User: What surface does this nanobody cover on its target, an archaeal flagella FlaD/E domain-containing protein from Halobacteria?

Target: MSAEGEDRDARIEALGDRAREERERFDPPSDPDERALSYLREGLWPVLAVYIEARSSGERLSRAEHAALEDALNEWLELYALCYGVGIDSEFSVRETAELFVETHNIRDTAQLLTHVPARR

Starting nanobody: EVQLVESGGGLVQAGGSLRLSCAASGSIFRIGDLRWYRQAPGKQRELVASITSDGSADYVDSVKGRFTISRDNAENTLYLQMNSLKPEDTAVYYCWDRWARYLFGEYWGQGTQVTVSS

Predicted complex (target, then binder):
Amino acid sequence: MSAEGEDRDARIEALGDRAREERERFDPPSDPDERALSYLREGLWPVLAVYIEARSSGERLSRAEHAALEDALNEWLELYALCYGVGIDSEFSVRETAELFVETHNIRDTAQLLTHVPARR
Amino acid sequence: EVQLVESGGGLVQAGGSLRLSCAASGSIFRIGDLRWYRQAPGKQRELVASITSDGSADYVDSVKGRFTISRDNAENTLYLQMNSLKPEDTAVYYCWDRWARYLFGEYWGQGTQVTVSS
């Protein structure tokens, strides 16, 4: 295992750990939009950044790395939805999420399009 | 909140040089395409130079051969070396990061003023 692979494994583990810790201390926010956006910027984005960095460098993610990234990604999307009082069972792929993010040019639009939270009319 | 901070501008005589810097928080810079823009008084903001995450650079014709864009991913810093400055280069200079734009929407820092006297 290369030194770069060990660093990436640690990043992925920390991302999942942070999501689980945040879930344990979650309380409904007085400003759902602000908290939701902070989860996207500080939680979801670092997950996507690991994936995008690997793709841009030509490195392949292992099956275990892919699964861990998708677990972290979906935990952050579930936290995002909880800010609006919505429980979701999130099972989005990291690849499809990153592609949508690149297409929308907007992290908030990405989360809303994936989760349909908050509802729009 | 502080996301992009430009520095290194100043007053310089024509023919002189300046080196601009842009710092950003977090890991945003190390995997993003980065750019310098400038805005002269009364004009629209215009692209000056861009650099990809792997170091491939591109320039508008008016600055080719005089300006060099570079990045230091370890320090999360973007640079613009400006040589052979002309009065027409007088502007406020702004850095730009694709991922920061996607995360925060349209956002420009205060920029750094470059003034080139004849």

Expert: A largely helical patch, where the target's greasy Trp45, Ala49, Ile52, Phe101, Val102 and Ile107 lie alongside Arg41, Glu53 and His105. The binder reaches it with CDR1 and CDR3. Numbering is sequential along each chain, with no antibody scheme. All structures and outcomes here are computed predictions, untested by experiment.

User: The first step changes binder arginine 30 to aspartate and arginine 98 to glutamate. Arg30, in CDR1, forms a salt bridge with target Glu53; Arg98, in CDR3, has no stable contact. This would impair recognition, true?

Expert: True, predicted recognition is badly impaired, and no reliable pose emerges. Aspartate would probably repel Glu53, though either charge reversal could contribute. The start remains the reference.

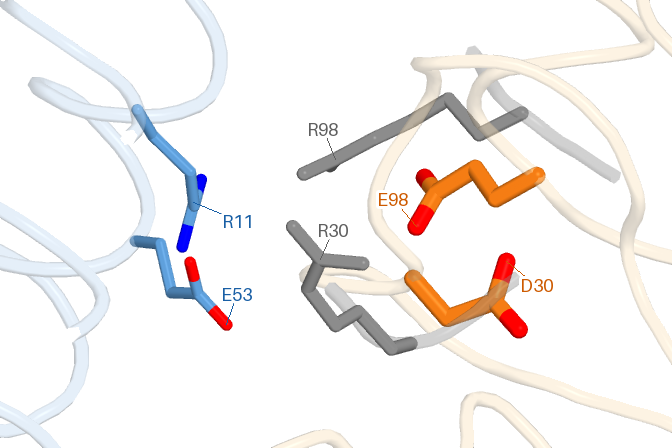
Arginine 30 to aspartate and arginine 98 to glutamate with target Arg11 and Glu53, in the close-up colours of gray for old side chains, orange for new and blue for the target. In every panel, a dashed line is a polar contact in that particular model; the text follows the consensus of the predictions, so the two can differ.

User: Binder Leu103, in CDR3, rests against target Trp45 and Ile107 and hydrogen-bonds to Arg41 through backbone. Will leucine 103 to serine bind worse?

Expert: Yes, far worse in the prediction, with no trustworthy placement. A small polar side chain likely leaves that greasy spot unfilled.

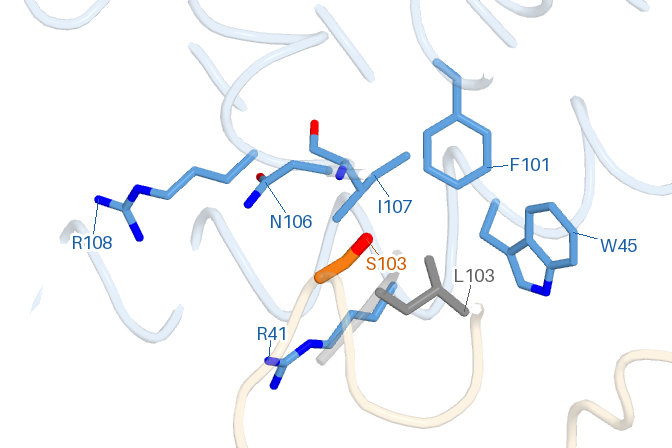
Leucine 103 to serine, overlaid on the reference pose, with target Arg41, Trp45, Phe101 and Ile107.

User: Take binder leucine 103 to arginine with phenylalanine 104 to valine, where Phe104 lies against target Arg41. Improvement or regression?

Expert: A large predicted regression, without a dependable pose. Arginine would bring positive charge near Arg41, and valine offers less surface than a ring; either might be responsible.

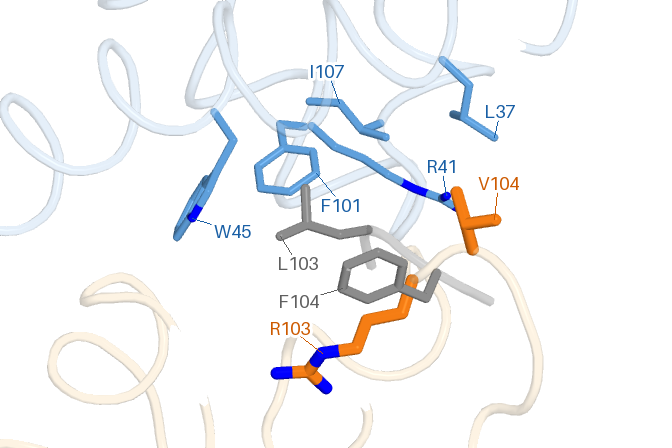
Leucine 103 to arginine and phenylalanine 104 to valine, overlaid on the reference pose, with target Arg41, Trp45 and Ile107.

User: Binder Tyr102 touches target Phe101 and His105 and makes a backbone-to-backbone hydrogen bond with Ile107. Could tyrosine 102 to glycine, with phenylalanine 104 to tryptophan beside target Arg41, cost some grip?

Expert: Yes, the modelled grip loosens sharply and the placement becomes uncertain. Glycine removes a ring and makes the backbone more flexible, a plausible cause, but the edits aren't separated here.

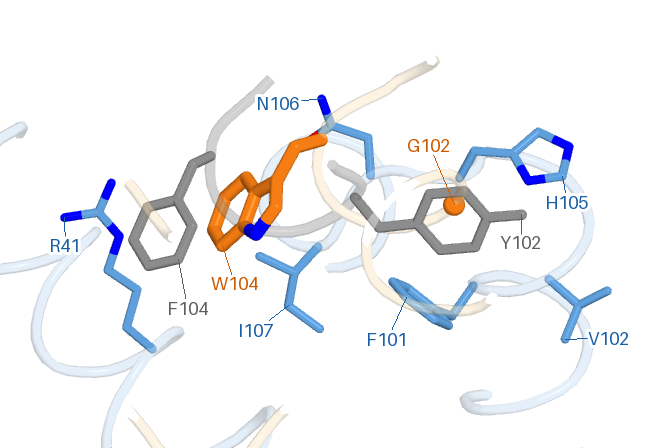
Tyrosine 102 to glycine and phenylalanine 104 to tryptophan, with target Arg41, Phe101, His105 and Ile107.

User: Binder tyrosine 102 to leucine alone, replacing the ring against target Phe101 and His105, would impair recognition. True?

Expert: True, it is predicted to suffer greatly, with no convincing pose. Greasiness alone seems insufficient; those target rings probably favor a flat aromatic partner.

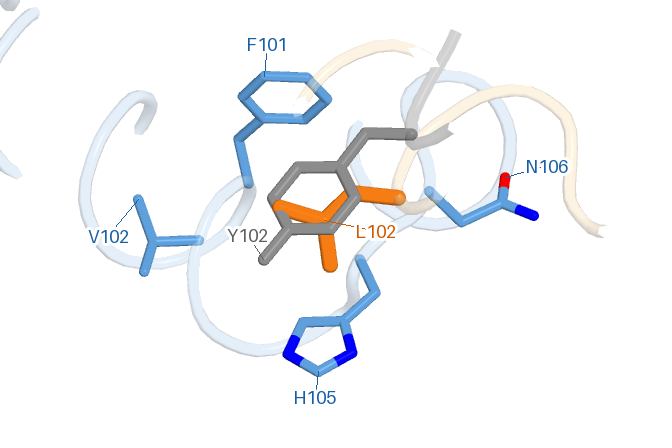
Tyrosine 102 to leucine, overlaid on the reference pose, with target Phe101, Val102 and His105.

User: What about binder tyrosine 102 to asparagine with phenylalanine 104 to tyrosine, changing the rings against target Phe101, His105 and Arg41? Worse binding?

Expert: Yes, computed binding is much worse, and the binder finds no settled position. That fits a need for the ring at 102, although the added hydroxyl at 104 can't be judged separately.

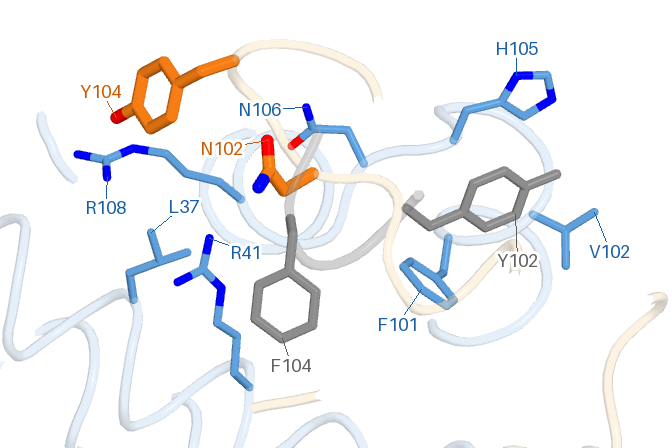
Tyrosine 102 to asparagine and phenylalanine 104 to tyrosine, overlaid on the reference pose, with target Arg41, Phe101 and His105.

User: Binder Trp99, in CDR3, contacts target Trp45, Ile52, Phe101 and Val102. Is tryptophan 99 to leucine an improvement or a regression?

Expert: A steep predicted regression, leaving no reliable pose. Leucine is probably too small to span the hydrophobic surface that tryptophan covers. The reference is still the start.

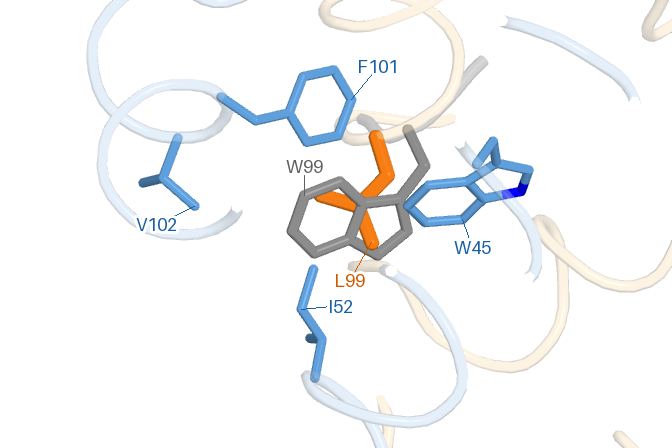
Tryptophan 99 to leucine, overlaid on the reference pose, with target Trp45, Ile52, Phe101 and Val102.

User: Could binder leucine 103 to valine, at the spot touching target Trp45 and Ile107, cost some grip?

Expert: No, the predicted grip tightens. Val103 keeps those contacts and the backbone bond to target Arg41, and now also nestles against Arg41 and Phe101. Its shorter, branched shape may let the loop sit more snugly. This becomes the reference.

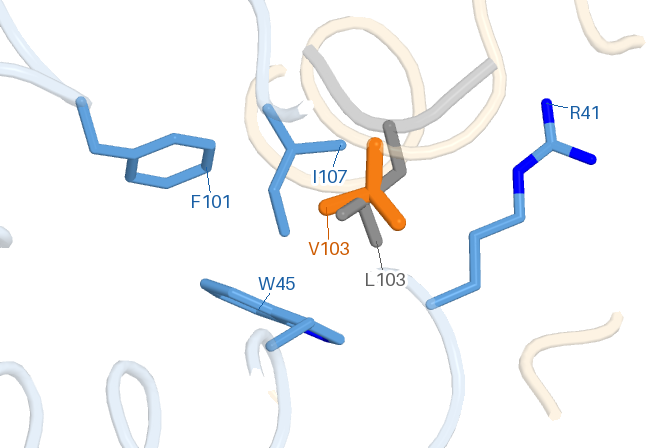
Leucine 103 to valine, with target Arg41, Trp45, Phe101 and Ile107.

User: In this reference, binder Ile31 of CDR1 touches target Ile52 and Glu53, while Phe104 touches Arg41. Isoleucine 31 to leucine with phenylalanine 104 to tryptophan would impair recognition. True?

Expert: Not true; predicted recognition improves, and both edits carry forward. Leu31 makes no stable contact, while Trp104 reaches target Trp45 as well as Arg41. The wider ring is a plausible explanation, though it isn't isolated. Its acceptance here also points toward glycine as the trouble in the earlier pairing.

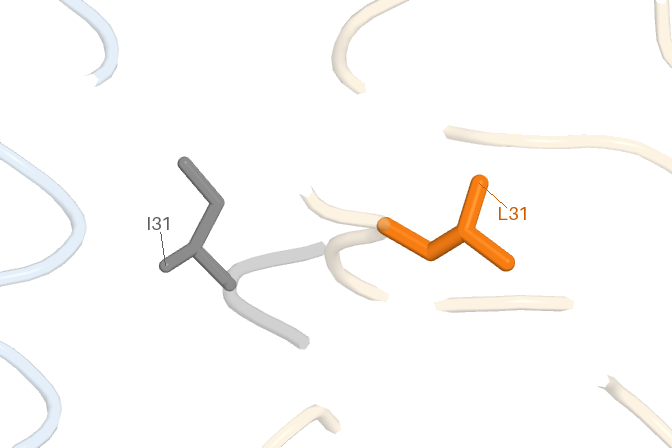
Isoleucine 31 to leucine, with the old binder overlaid on the new pose and no target residue near enough to draw.

User: Binder Arg30 still pairs with target Glu53, and Val103 sits among Arg41, Trp45, Phe101 and Ile107. Will arginine 30 to tyrosine with valine 103 to alanine bind worse?

Expert: Yes, far worse by prediction, with no credible pose. Tyrosine gives up the charge and alanine likely underfills the pocket, so there are two suspects.

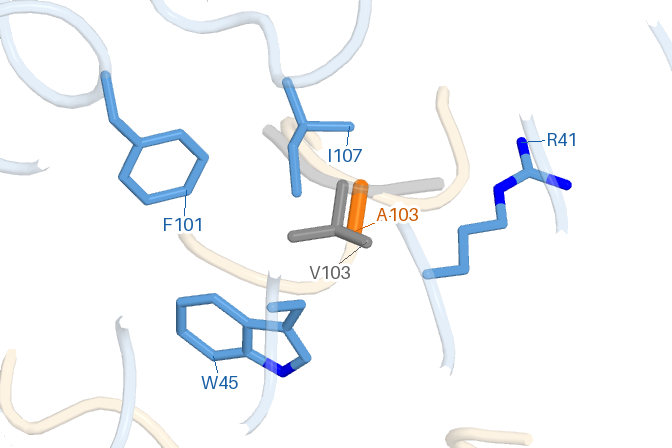
Valine 103 to alanine, overlaid on the reference pose, with target Arg41, Trp45, Phe101 and Ile107.

User: Binder Ile28, in CDR1, only grazes target Arg11 and Ala49. Is isoleucine 28 to lysine, with valine 103 to phenylalanine in that same pocket, an improvement or a regression?

Expert: A large modelled regression, with the placement unresolved. Phenylalanine may crowd the pocket, and lysine near target Arg11 may add repulsion.

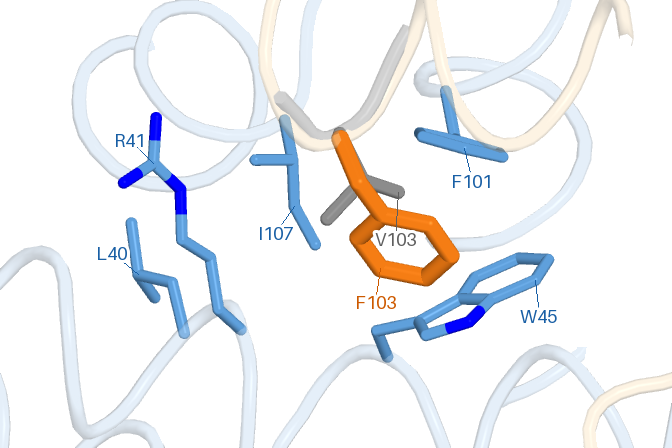
Valine 103 to phenylalanine, overlaid on the reference pose, with target Arg41, Trp45, Phe101 and Ile107.

User: At those same binder positions, could isoleucine 28 to glutamate with valine 103 to tryptophan cost some grip?

Expert: Yes, the expected grip weakens greatly, again without a reliable pose. Opposite charges at 28 fare alike, so the shared bulk at 103 is suspect, though both variants also lose a hydrophobic residue at 28.

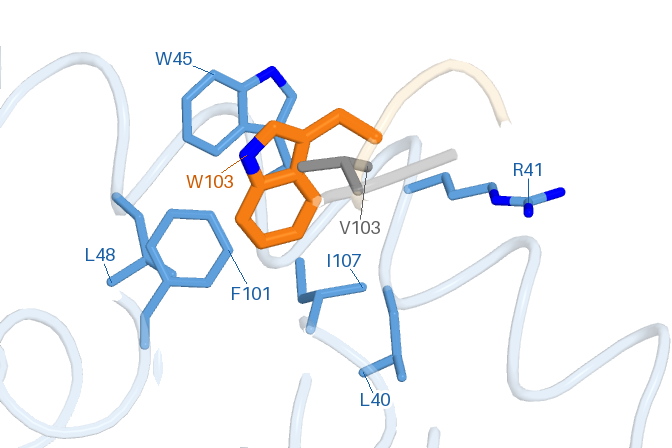
Valine 103 to tryptophan, overlaid on the reference pose, with target Arg41, Trp45, Leu48, Phe101 and Ile107.

User: Binder Arg98 now just brushes target Val102. Arginine 98 to tryptophan, with valine 103 to isoleucine in the pocket by target Trp45, would impair recognition. True?

Expert: True, severely so in the prediction, and no dependable pose remains. Isoleucine adds just one carbon, so either the pocket is very exacting or tryptophan at 98 disturbs the loop.

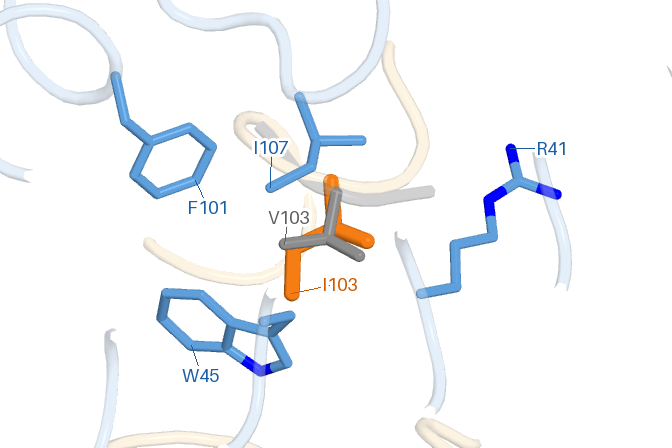
Valine 103 to isoleucine, with target Arg41, Trp45, Phe101 and Ile107.

User: Will binder arginine 30 to glycine alone, replacing the salt-bridge partner of target Glu53, bind worse?

Expert: Yes, predicted binding is far worse. Gly30 holds no lasting contact. This lone edit suggests that arginine's reach and charge matter, though glycine may also slacken CDR1.

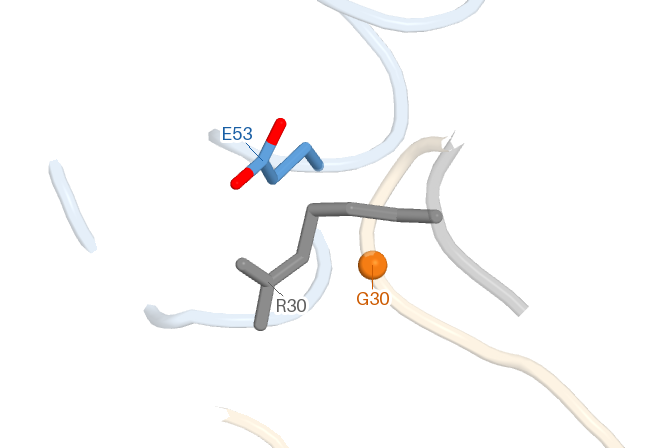
Arginine 30 to glycine, with target Glu53.

User: Neither binder Gly32 in CDR1 nor Arg101 in CDR3 has a stable target contact. Is glycine 32 to serine with arginine 101 to serine an improvement or a regression?

Expert: A predicted improvement, and the new reference. Neither serine engages the target steadily, yet binder Ile28 gains packing against target Ile52 and Glu53, and binder Arg30 gains a hydrogen bond to target Ser56. The effect seems indirect, perhaps through loop shape, and can't be assigned to either edit.

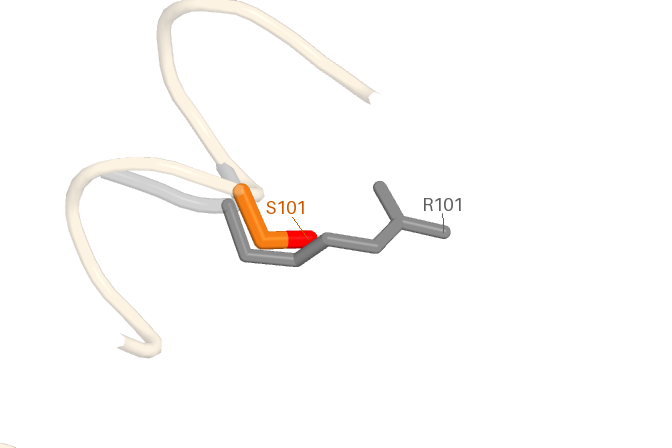
Arginine 101 to serine, with no target residue near enough to draw.

User: Binder Leu31 now lies against target Ile52 and Ser56, while Val103 still touches Arg41, Trp45, Phe101 and Ile107. Could leucine 31 to phenylalanine with valine 103 to leucine cost some grip?

Expert: Yes, the computed grip loosens greatly. Phe31 touches target Glu53 and Ser56. Leu103 keeps its backbone bond but packs only against target Trp45 and Ile107. Binder Arg30 loses its bond to Ser56, and binder Trp104 loses Trp45. This agrees with the earlier preference for valine, although Phe31 may share the blame.

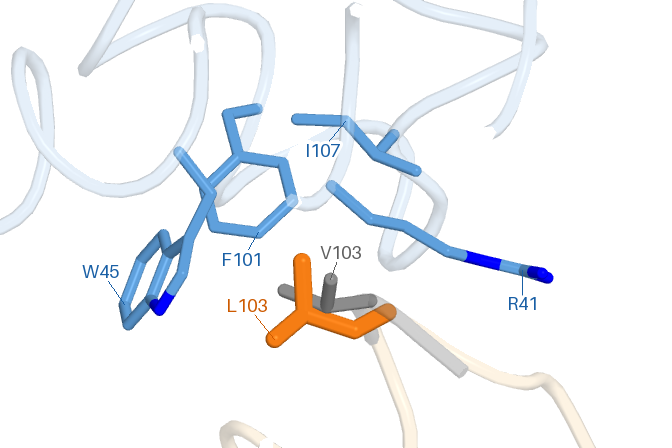
Valine 103 to leucine, with target Arg41, Trp45, Phe101 and Ile107.

User: Binder Ile28 now contacts target Trp45, Ala49, Ile52 and Glu53, and Leu31 contacts Ile52 and Ser56. Isoleucine 28 to lysine with leucine 31 to methionine would impair recognition. True?

Expert: True, predicted recognition is impaired. Neither new side chain holds a contact, and binder Arg30 loses its bond to target Ser56. A charge probably suits this greasy stretch poorly, and flexible methionine may settle less well. The reference stands.

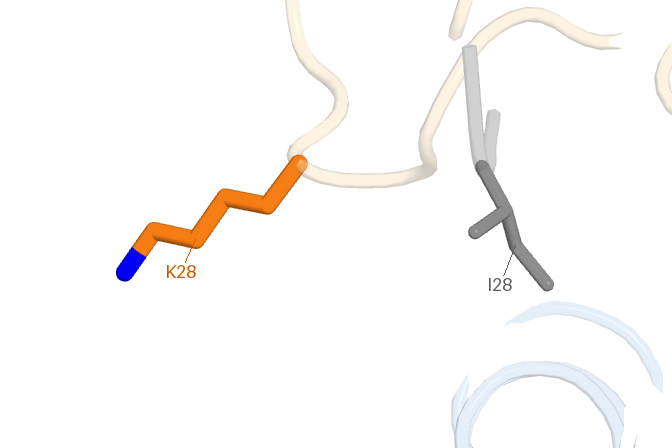
Isoleucine 28 to lysine, with the old binder overlaid on the new pose and no target residue near enough to draw.

User: Which design is best overall?

Expert: The one carrying leucine 103 to valine, isoleucine 31 to leucine, phenylalanine 104 to tryptophan, glycine 32 to serine and arginine 101 to serine. It is predicted to bind far better than the start, with a confidently modelled interface.

Its sequence: EVQLVESGGGLVQAGGSLRLSCAASGSIFRLSDLRWYRQAPGKQRELVASITSDGSADYVDSVKGRFTISRDNAENTLYLQMNSLKPEDTAVYYCWDRWASYVWGEYWGQGTQVTVSS

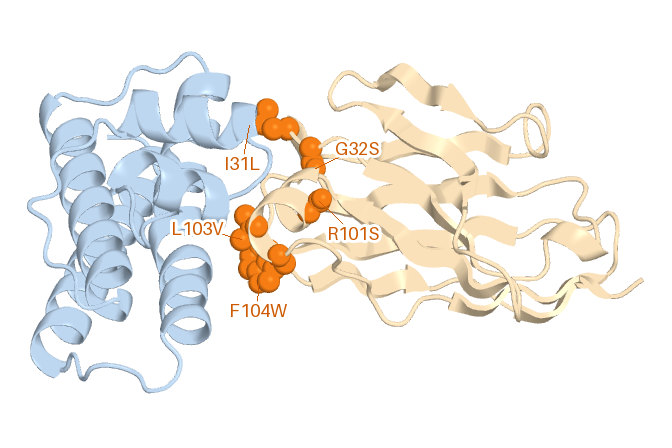
The whole final complex, with the target pale blue, the binder pale orange and side chains differing from the start as orange spheres.

User: So what does this target want from a binder?

Expert: The predictions favor a closely fitted hydrophobic CDR3. Binder Trp99 spans target Trp45, Ile52, Phe101 and Val102. Binder Tyr102 sets its ring against target Phe101 and His105, hydrogen-bonding to His105 and to the Ile107 backbone. Position 103 does best with compact valine among target Arg41, Trp45, Phe101 and Ile107, with binder Trp104 alongside covering Arg41 and Trp45.

In CDR1, they favor aliphatic Ile28 and Leu31 around target Ile52, plus Arg30, which pairs with target Glu53 in earlier designs and hydrogen-bonds to Ser56 in the best. Serines at binder 32 and 101 appear to help indirectly, as a pair.

They argue against losing the rings at binder 99 or 102, removing Arg30, or putting serine at 103. Bulky or charged residues at 103, charges at 28 and replacements for Arg98 also look unfavorable, though those appear only alongside other edits.